The target is an SH3-like domain-containing protein from Rhodospirillaceae.

Target sequence: MPRHRSLAGTSFSLIAALLLLAPQTQAQEQVQAQENGAEAASEAPRESGVSTGLPLPRFASLRSDKVNLRRGPGVRYPVDWVYLKRDLPVEVIGEFDTWRKIRDPEGTEGWVHQSMLSGRRTLIVTGGEPVDLTAEADPDSPPRAHVEPGVLGHLLTCQANARTCRAEINDLTGFLPRDRLWGIHRGEQVD

Starting nanobody, numbered sequentially rather than by an antibody scheme: EVQLVESGGGLVQPGGSLRLSCAASGFSISFFIMSWVRQAPGKGLEWIGRIRSDGGTSYNPSLKSLVTISRDNSKNTLYLQMNSLRAEDTATYYCAKEYLGLVPANDGIGAGYWGQGTTVTVSS

Every structure and binding outcome here is a computed prediction, not a measurement.

## Mutant 1

Q: What happens when the binder takes R to N at position 52, in CDR2, and L to F at position 102, in CDR3?

A: Predicted binding is much weaker, so the starting design remains the parent sequence. Binder R52 forms a salt bridge with target D65, which neutral asparagine cannot do, and L102 nestles against target W81, Y83 and T108, where phenylalanine may be too bulky. The mutant cannot be placed reliably, so both explanations are tentative.

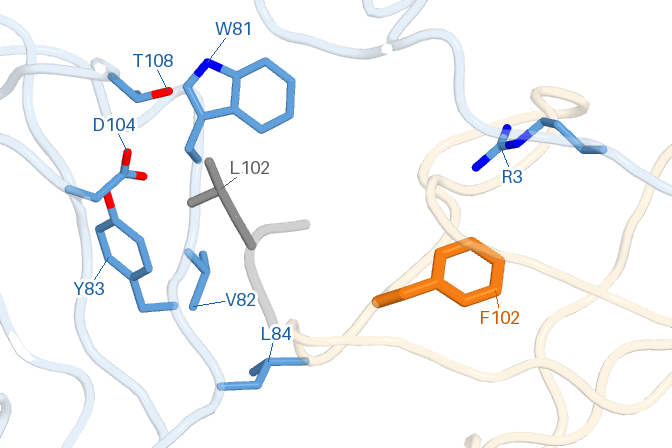
L to F at position 102 is overlaid on the parent pose near target W81, Y83 and T108, with the old side chain gray, the new one orange and target residues blue. These views use one predicted model apiece and draw its polar contacts as dashes; some don't hold up in repeat predictions, and the text doesn't count them.

## Mutant 2

Q: How does CDR3 respond to V to W at position 103 and I to K at position 109?

A: The pair is predicted to be severely damaging. In the parent, V103 makes a backbone hydrogen bond with target V82 and rests against V82 and L84, while binder I109 has no lasting contact. Tryptophan may overcrowd the valine's site, but no dependable model shows this.

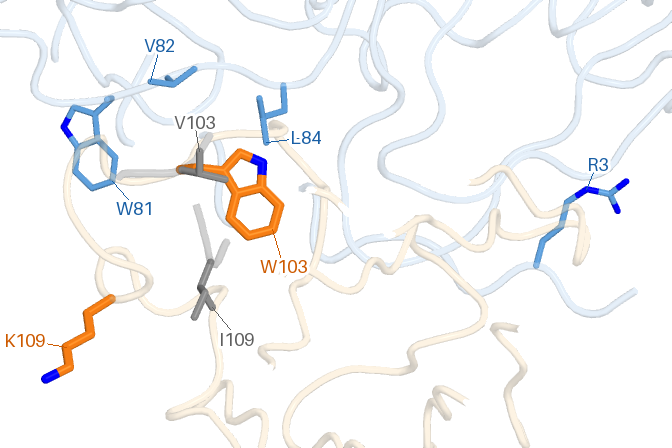
V to W at position 103 and I to K at position 109 appear with target W81, V82 and L84.

## Mutant 3

Q: What about I to A at position 33, in CDR1, with G to F at position 101, in CDR3?

A: This is computed to be highly unfavorable, and the binding geometry is uncertain. Binder I33 touches target L84 and K85, and G101 bonds backbone to backbone with L84. Alanine offers less nonpolar surface and phenylalanine adds bulk at a close approach, so either could be responsible.

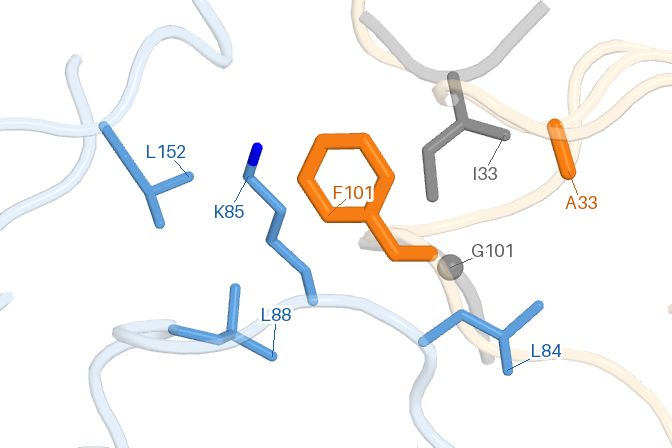
I to A at position 33 and G to F at position 101 are drawn with target L84 and K85.

## Mutant 4

Q: What follows from S to D at position 53, in CDR2, and L to M at position 100, in CDR3?

A: Predicted binding is stronger, and both replacements enter the parent sequence. Binder S53 has no regular partner, whereas D53 forms a salt bridge with target K85. The longer, more flexible methionine keeps leucine's contacts with target P105 and E106 and also reaches D104. Either or both may supply the gain.

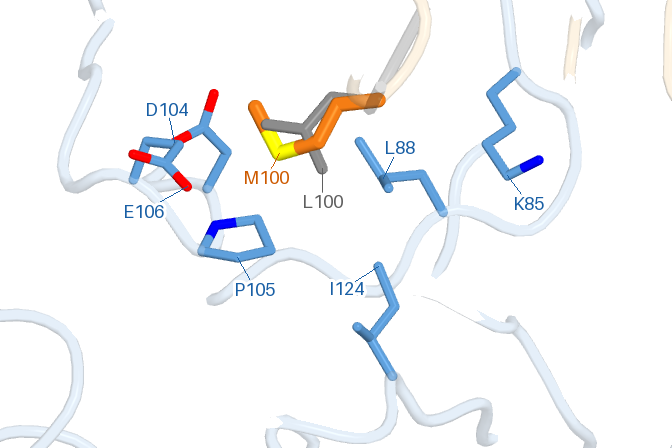
L to M at position 100 is shown with target D104, P105 and E106.

## Mutant 5

Q: What is the effect of S to G at position 28, in CDR1, and Y to V at position 99, in CDR3?

A: They are predicted to be tolerated, with little change, and the parent sequence is kept. Although the binder shifts, its hydrogen bond from position 28 to target E148 survives, since it uses the backbone. Tyrosine and valine at position 99 both merely graze target E106, so there seems little to lose.

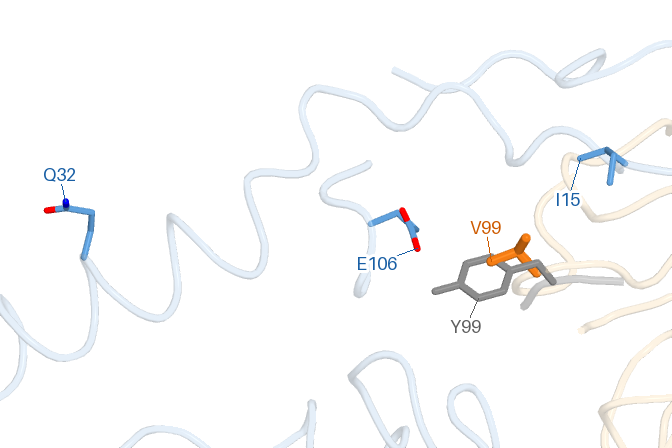
Y to V at position 99 appears with target I15, Q32 and E106.

## Mutant 6

Q: How does the binder fare with F to N at position 32, in CDR1, and R to K at position 52?

A: The pair is predicted to destabilize the complex greatly. Binder F32 covers target G150 and V151, which the small, polar asparagine fails to engage. K52 retains the salt bridge to target D65 and adds contact with L84. The lost ring is a plausible cause, but the binder also moves, drawing M100 away from target D104.

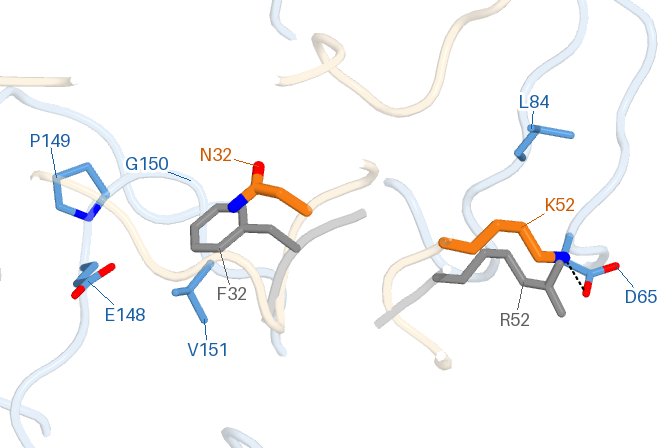
F to N at position 32 and R to K at position 52 are shown with target D65, L84, G150 and V151.

## Mutant 7

Q: What does Y to A at position 113, at the end of CDR3, do alone?

A: It is computed to be unfavorable. Binder Y113 touches target H4 in the starting design, but has no persistent contact in the current parent, and neither does alanine. The binder shifts, yet the contacts do not explain the loss.

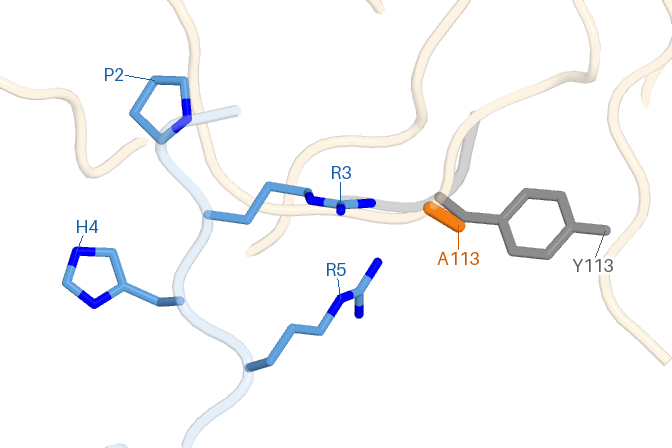
Y to A at position 113 is drawn with target R3, H4 and R5.

## Mutant 8

Q: And V to Y at position 103 on its own?

A: Predicted binding is far weaker. Tyrosine keeps the backbone hydrogen bond to target V82 and the contact with L84, but loses valine's snug fit against V82. The binder repositions, bringing its F27 against target E148. Together with the tryptophan in mutant 2, this suggests that the site suits a compact, β-branched side chain better than a large ring.

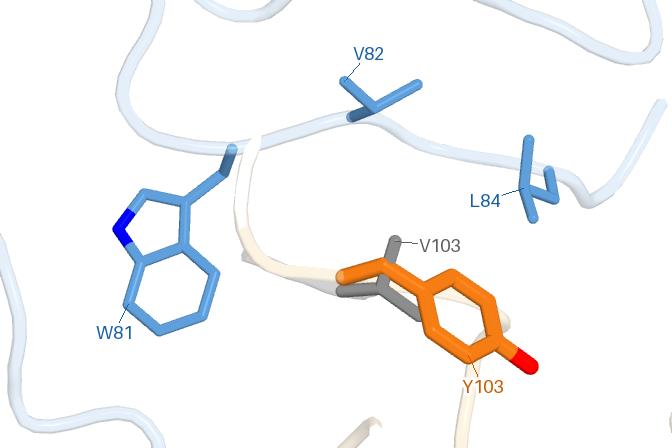
V to Y at position 103 appears with target W81, V82 and L84.

## Mutant 9

Q: What comes of G to V at position 26, in CDR1, and G to S at position 101?

A: The combination is predicted to be very damaging, and it yields no trustworthy bound structure. Binder G26 makes no sustained target contact, while G101 hydrogen bonds to the backbone of target L84. Glycine adopts backbone angles that other residues resist, so either replacement might distort its loop.

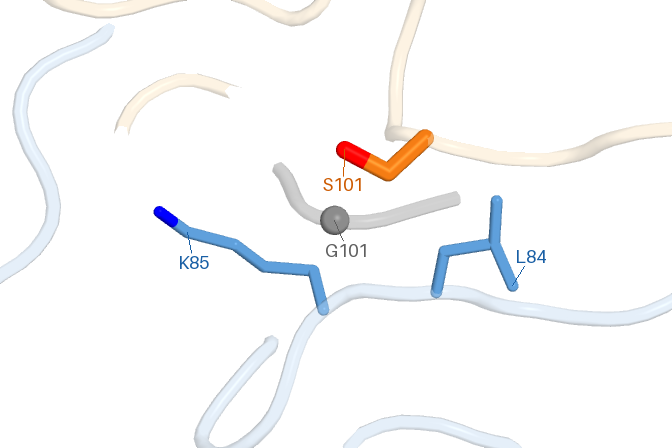
G to S at position 101 is shown with target L84 and K85.

## Mutant 10

Q: How do F to H at position 27, in CDR1, and D to Y at position 53 compare with the parent sequence?

A: They are computed to be strongly unfavorable. Either ring at position 27 only brushes target E148. Y53 lies against target K85 but lacks the charge for a salt bridge, a likely cost. As the binder moves, its F32, R50 and M100 also lose target V151, L84 and D104, respectively.

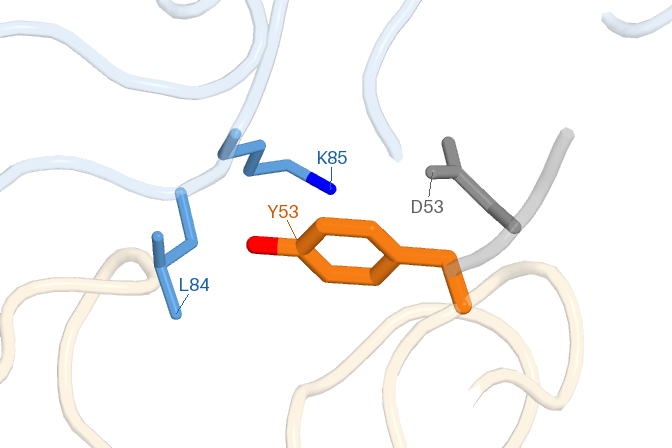
D to Y at position 53 is drawn with target L84 and K85.

## Mutant 11

Q: What if G to S at position 101 is paired instead with R to Y at position 52?

A: Predicted binding is weaker than the parent's. Binder Y52 trades the salt bridge to target D65 for contact with L84. S101 keeps the backbone bond to target L84 and touches L84 and K85, so serine can evidently fit. The binder shifts, however, and CDR1 loses contacts with target E148, V151 and N170. Neither replacement can be singled out.

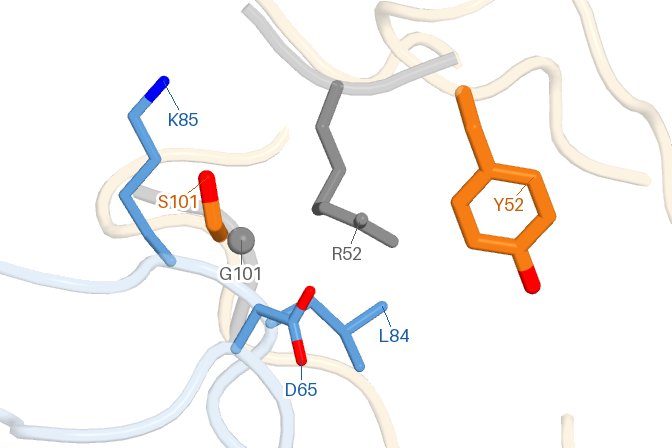
R to Y at position 52 and G to S at position 101 appear with target D65, L84 and K85.

## Mutant 12

Q: What do L to Q at position 102 and G to L at position 110, both in CDR3, bring?

A: A large destabilization is predicted, with the binder's placement unresolved. Polar glutamine is probably a poor substitute for leucine against the rings of target W81 and Y83. Binder G110 has no consistent target contact, though leucine there could alter the loop's shape.

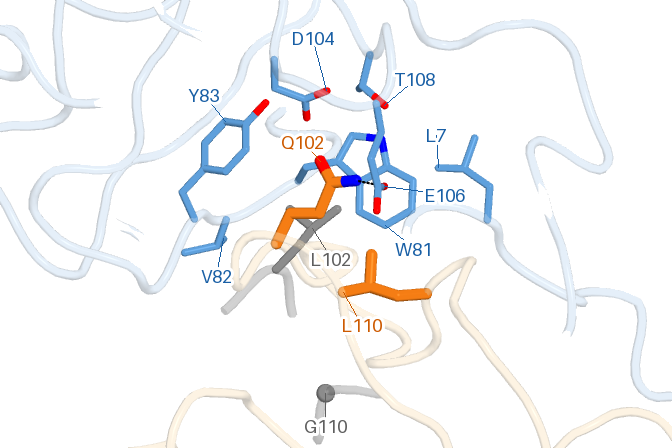
L to Q at position 102 and G to L at position 110 are shown with target W81, Y83 and T108.

## Mutant 13

Q: How do R to L at position 52 and A to R at position 105, in CDR3, turn out?

A: They are predicted to be damaging. Binder L52 gives up the salt bridge to target D65 and finds no other partner. R105 preserves the contact with target V79 and the backbone bond to D80, but sits less closely against D80 and forms no salt bridge. The shifted binder also loses the bond from S28 to target E148. Any of these losses may contribute.

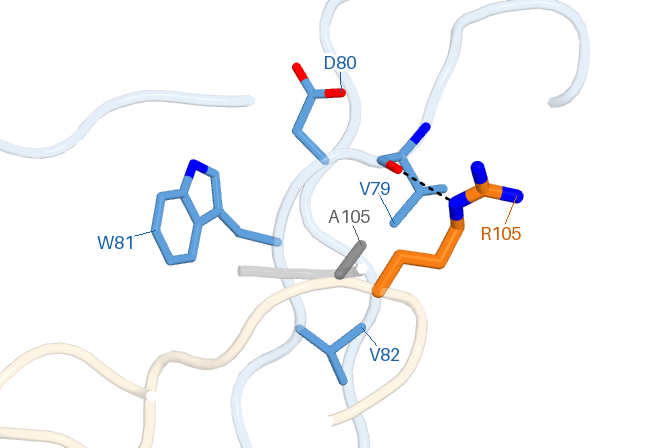
A to R at position 105 is drawn with target V79, D80 and W81.

## Mutant 14

Q: What results from the single replacement Y to R at position 99?

A: It is predicted to stabilize the complex and joins the parent sequence. Where tyrosine only skims target E106, arginine lies along it and hydrogen bonds to target T108. A long, positive hydrogen bond donor plausibly suits this acidic spot. The binder resettles, and M100 gains a backbone bond to target E106 and contact with I124. Binder F31 trades target N170 for E148, while S28 and F32 release target E148 and V151.

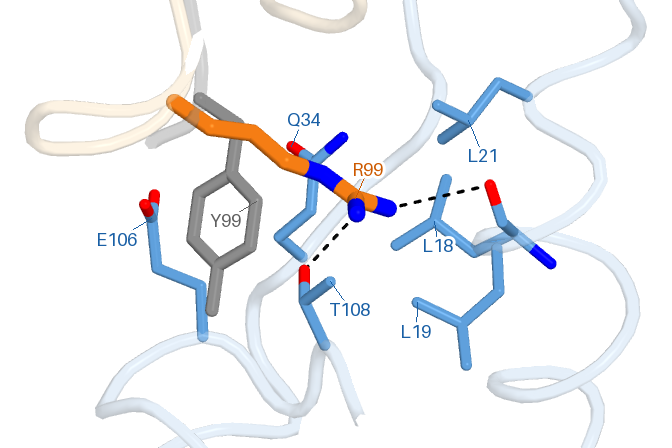
Y to R at position 99 appears with target E106 and T108, the old binder overlaid on the new pose.

## Mutant 15

Q: How does CDR1 respond to S to R at position 30 and F to L at position 31?

A: The pair is computed to be favorable, and both replacements are carried forward. Binder S30 has no stable partner, but R30 reaches target E148 to form a salt bridge. L31 lies against target G150 and V151, where phenylalanine meets E148 and V151. In the adjusted pose, binder S28 also hydrogen bonds to E148. Giving this acid polar partners may explain the gain, though neither replacement is tested alone.

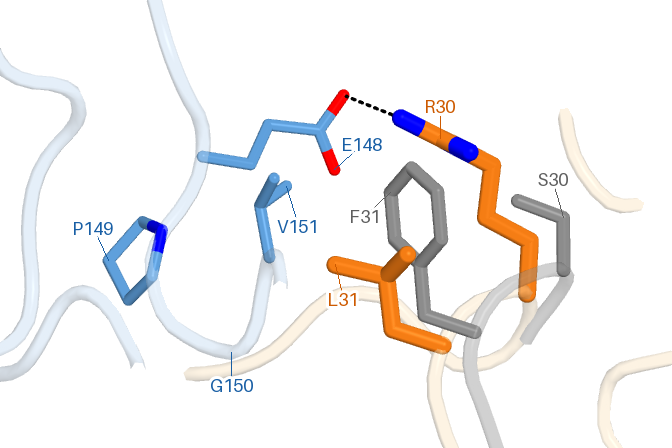
S to R at position 30 and F to L at position 31 are shown with target E148, G150 and V151.

## Mutant 16

Q: What happens with F to Y at position 32 and P to W at position 104, in CDR3?

A: Predicted binding falls sharply. Binder position 32 stays at the fringe, lightly touching target G150 and now P149, and W104 meets target W81 as proline does. The binder shifts: I33 and R50 reach target L84, and M100 exchanges target K85 for P105. These contacts offer no clear explanation, though losing proline's rigidity may unsettle CDR3.

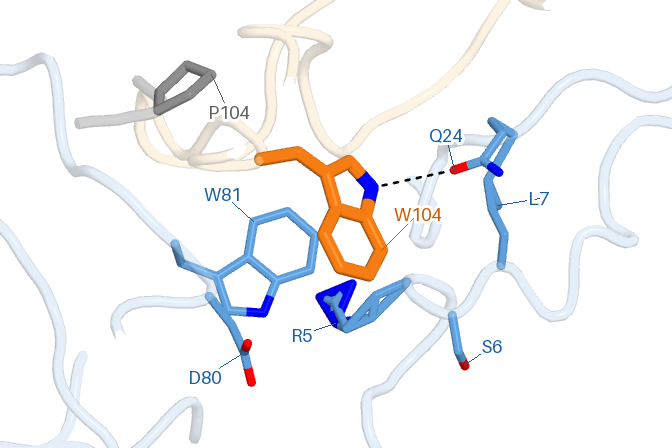
P to W at position 104 is drawn with target D80 and W81, the old binder overlaid on the new pose.

## Mutant 17

Q: What about R to I at position 30 with L to Y at position 102?

A: This is predicted to be heavily damaging. Isoleucine forfeits the salt bridge to target E148, and binder S28 loses its bond there too. Y102 keeps leucine's contacts with target W81, Y83 and T108 and adds a hydrogen bond to T108, while binder M100 moves from target K85 to E106. The lost charge pair is a suspect, but this mutant cannot separate the replacements.

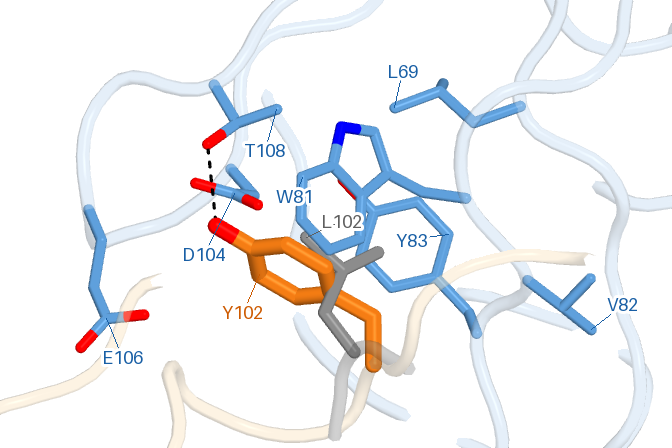
L to Y at position 102 appears with target W81, Y83 and T108.

## Mutant 18

Q: What does L to Y at position 102 do by itself?

A: It is computed to be highly unfavorable even with binder R30 intact, so the parent sequence stands. Tyrosine again keeps leucine's neighbors and bonds to target T108, but the binder shifts, R99 loses its own bond to T108, and M100 leaves target K85. The larger side chain appears to gain a hydrogen bond at the expense of the surrounding fit.

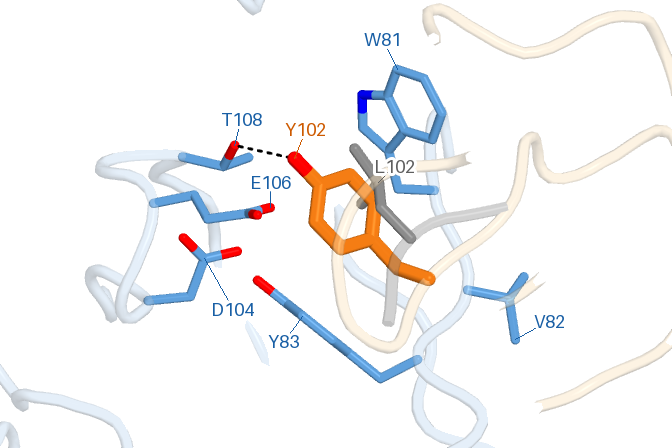
L to Y at position 102 is shown with target W81, Y83 and T108, the old binder overlaid on the new pose.

## What the predictions favor

The best design is mutant 15, whose predicted binding is far stronger than the starting nanobody's. It carries R30, L31, D53, R99 and M100.

Final sequence: EVQLVESGGGLVQPGGSLRLSCAASGFSIRLFIMSWVRQAPGKGLEWIGRIRDDGGTSYNPSLKSLVTISRDNSKNTLYLQMNSLRAEDTATYYCAKERMGLVPANDGIGAGYWGQGTTVTVSS

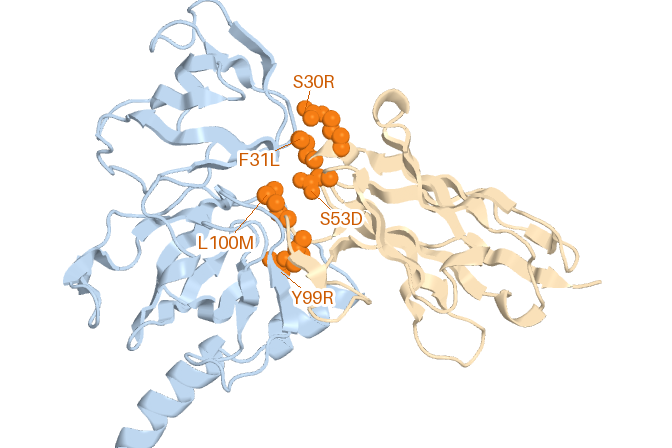
The final complex has the target in pale blue and the binder in pale orange, with side chains that differ from the start as orange spheres.

The predictions favor a CDR3 that runs along the target's strand, with binder G101, V103 and A105 bonding to the backbones of target L84, V82 and D80. Modest aliphatic side chains suit this core: leucine at position 102 against target W81 and Y83, and valine at 103 against target V82 and L84, followed by P104 against target W81.

Around that core, the models favor complementary charges: binder R30 at target E148, D53 at target K85, and R99 beside target E106 and T108. Nonpolar contact comes from binder L31 on target G150 and V151, and M100 on target L88 and I124. Of the adopted replacements, only R99 shows its predicted benefit alone.

The clearest things to avoid are large aromatic residues at binder positions 102 and 103, and trimming Y113 to alanine is also predicted to be damaging. Keeping binder F32, R52, G101 and P104 looks prudent, although they are only replaced in pairs, and R52 ends up against target L84 without its original salt bridge.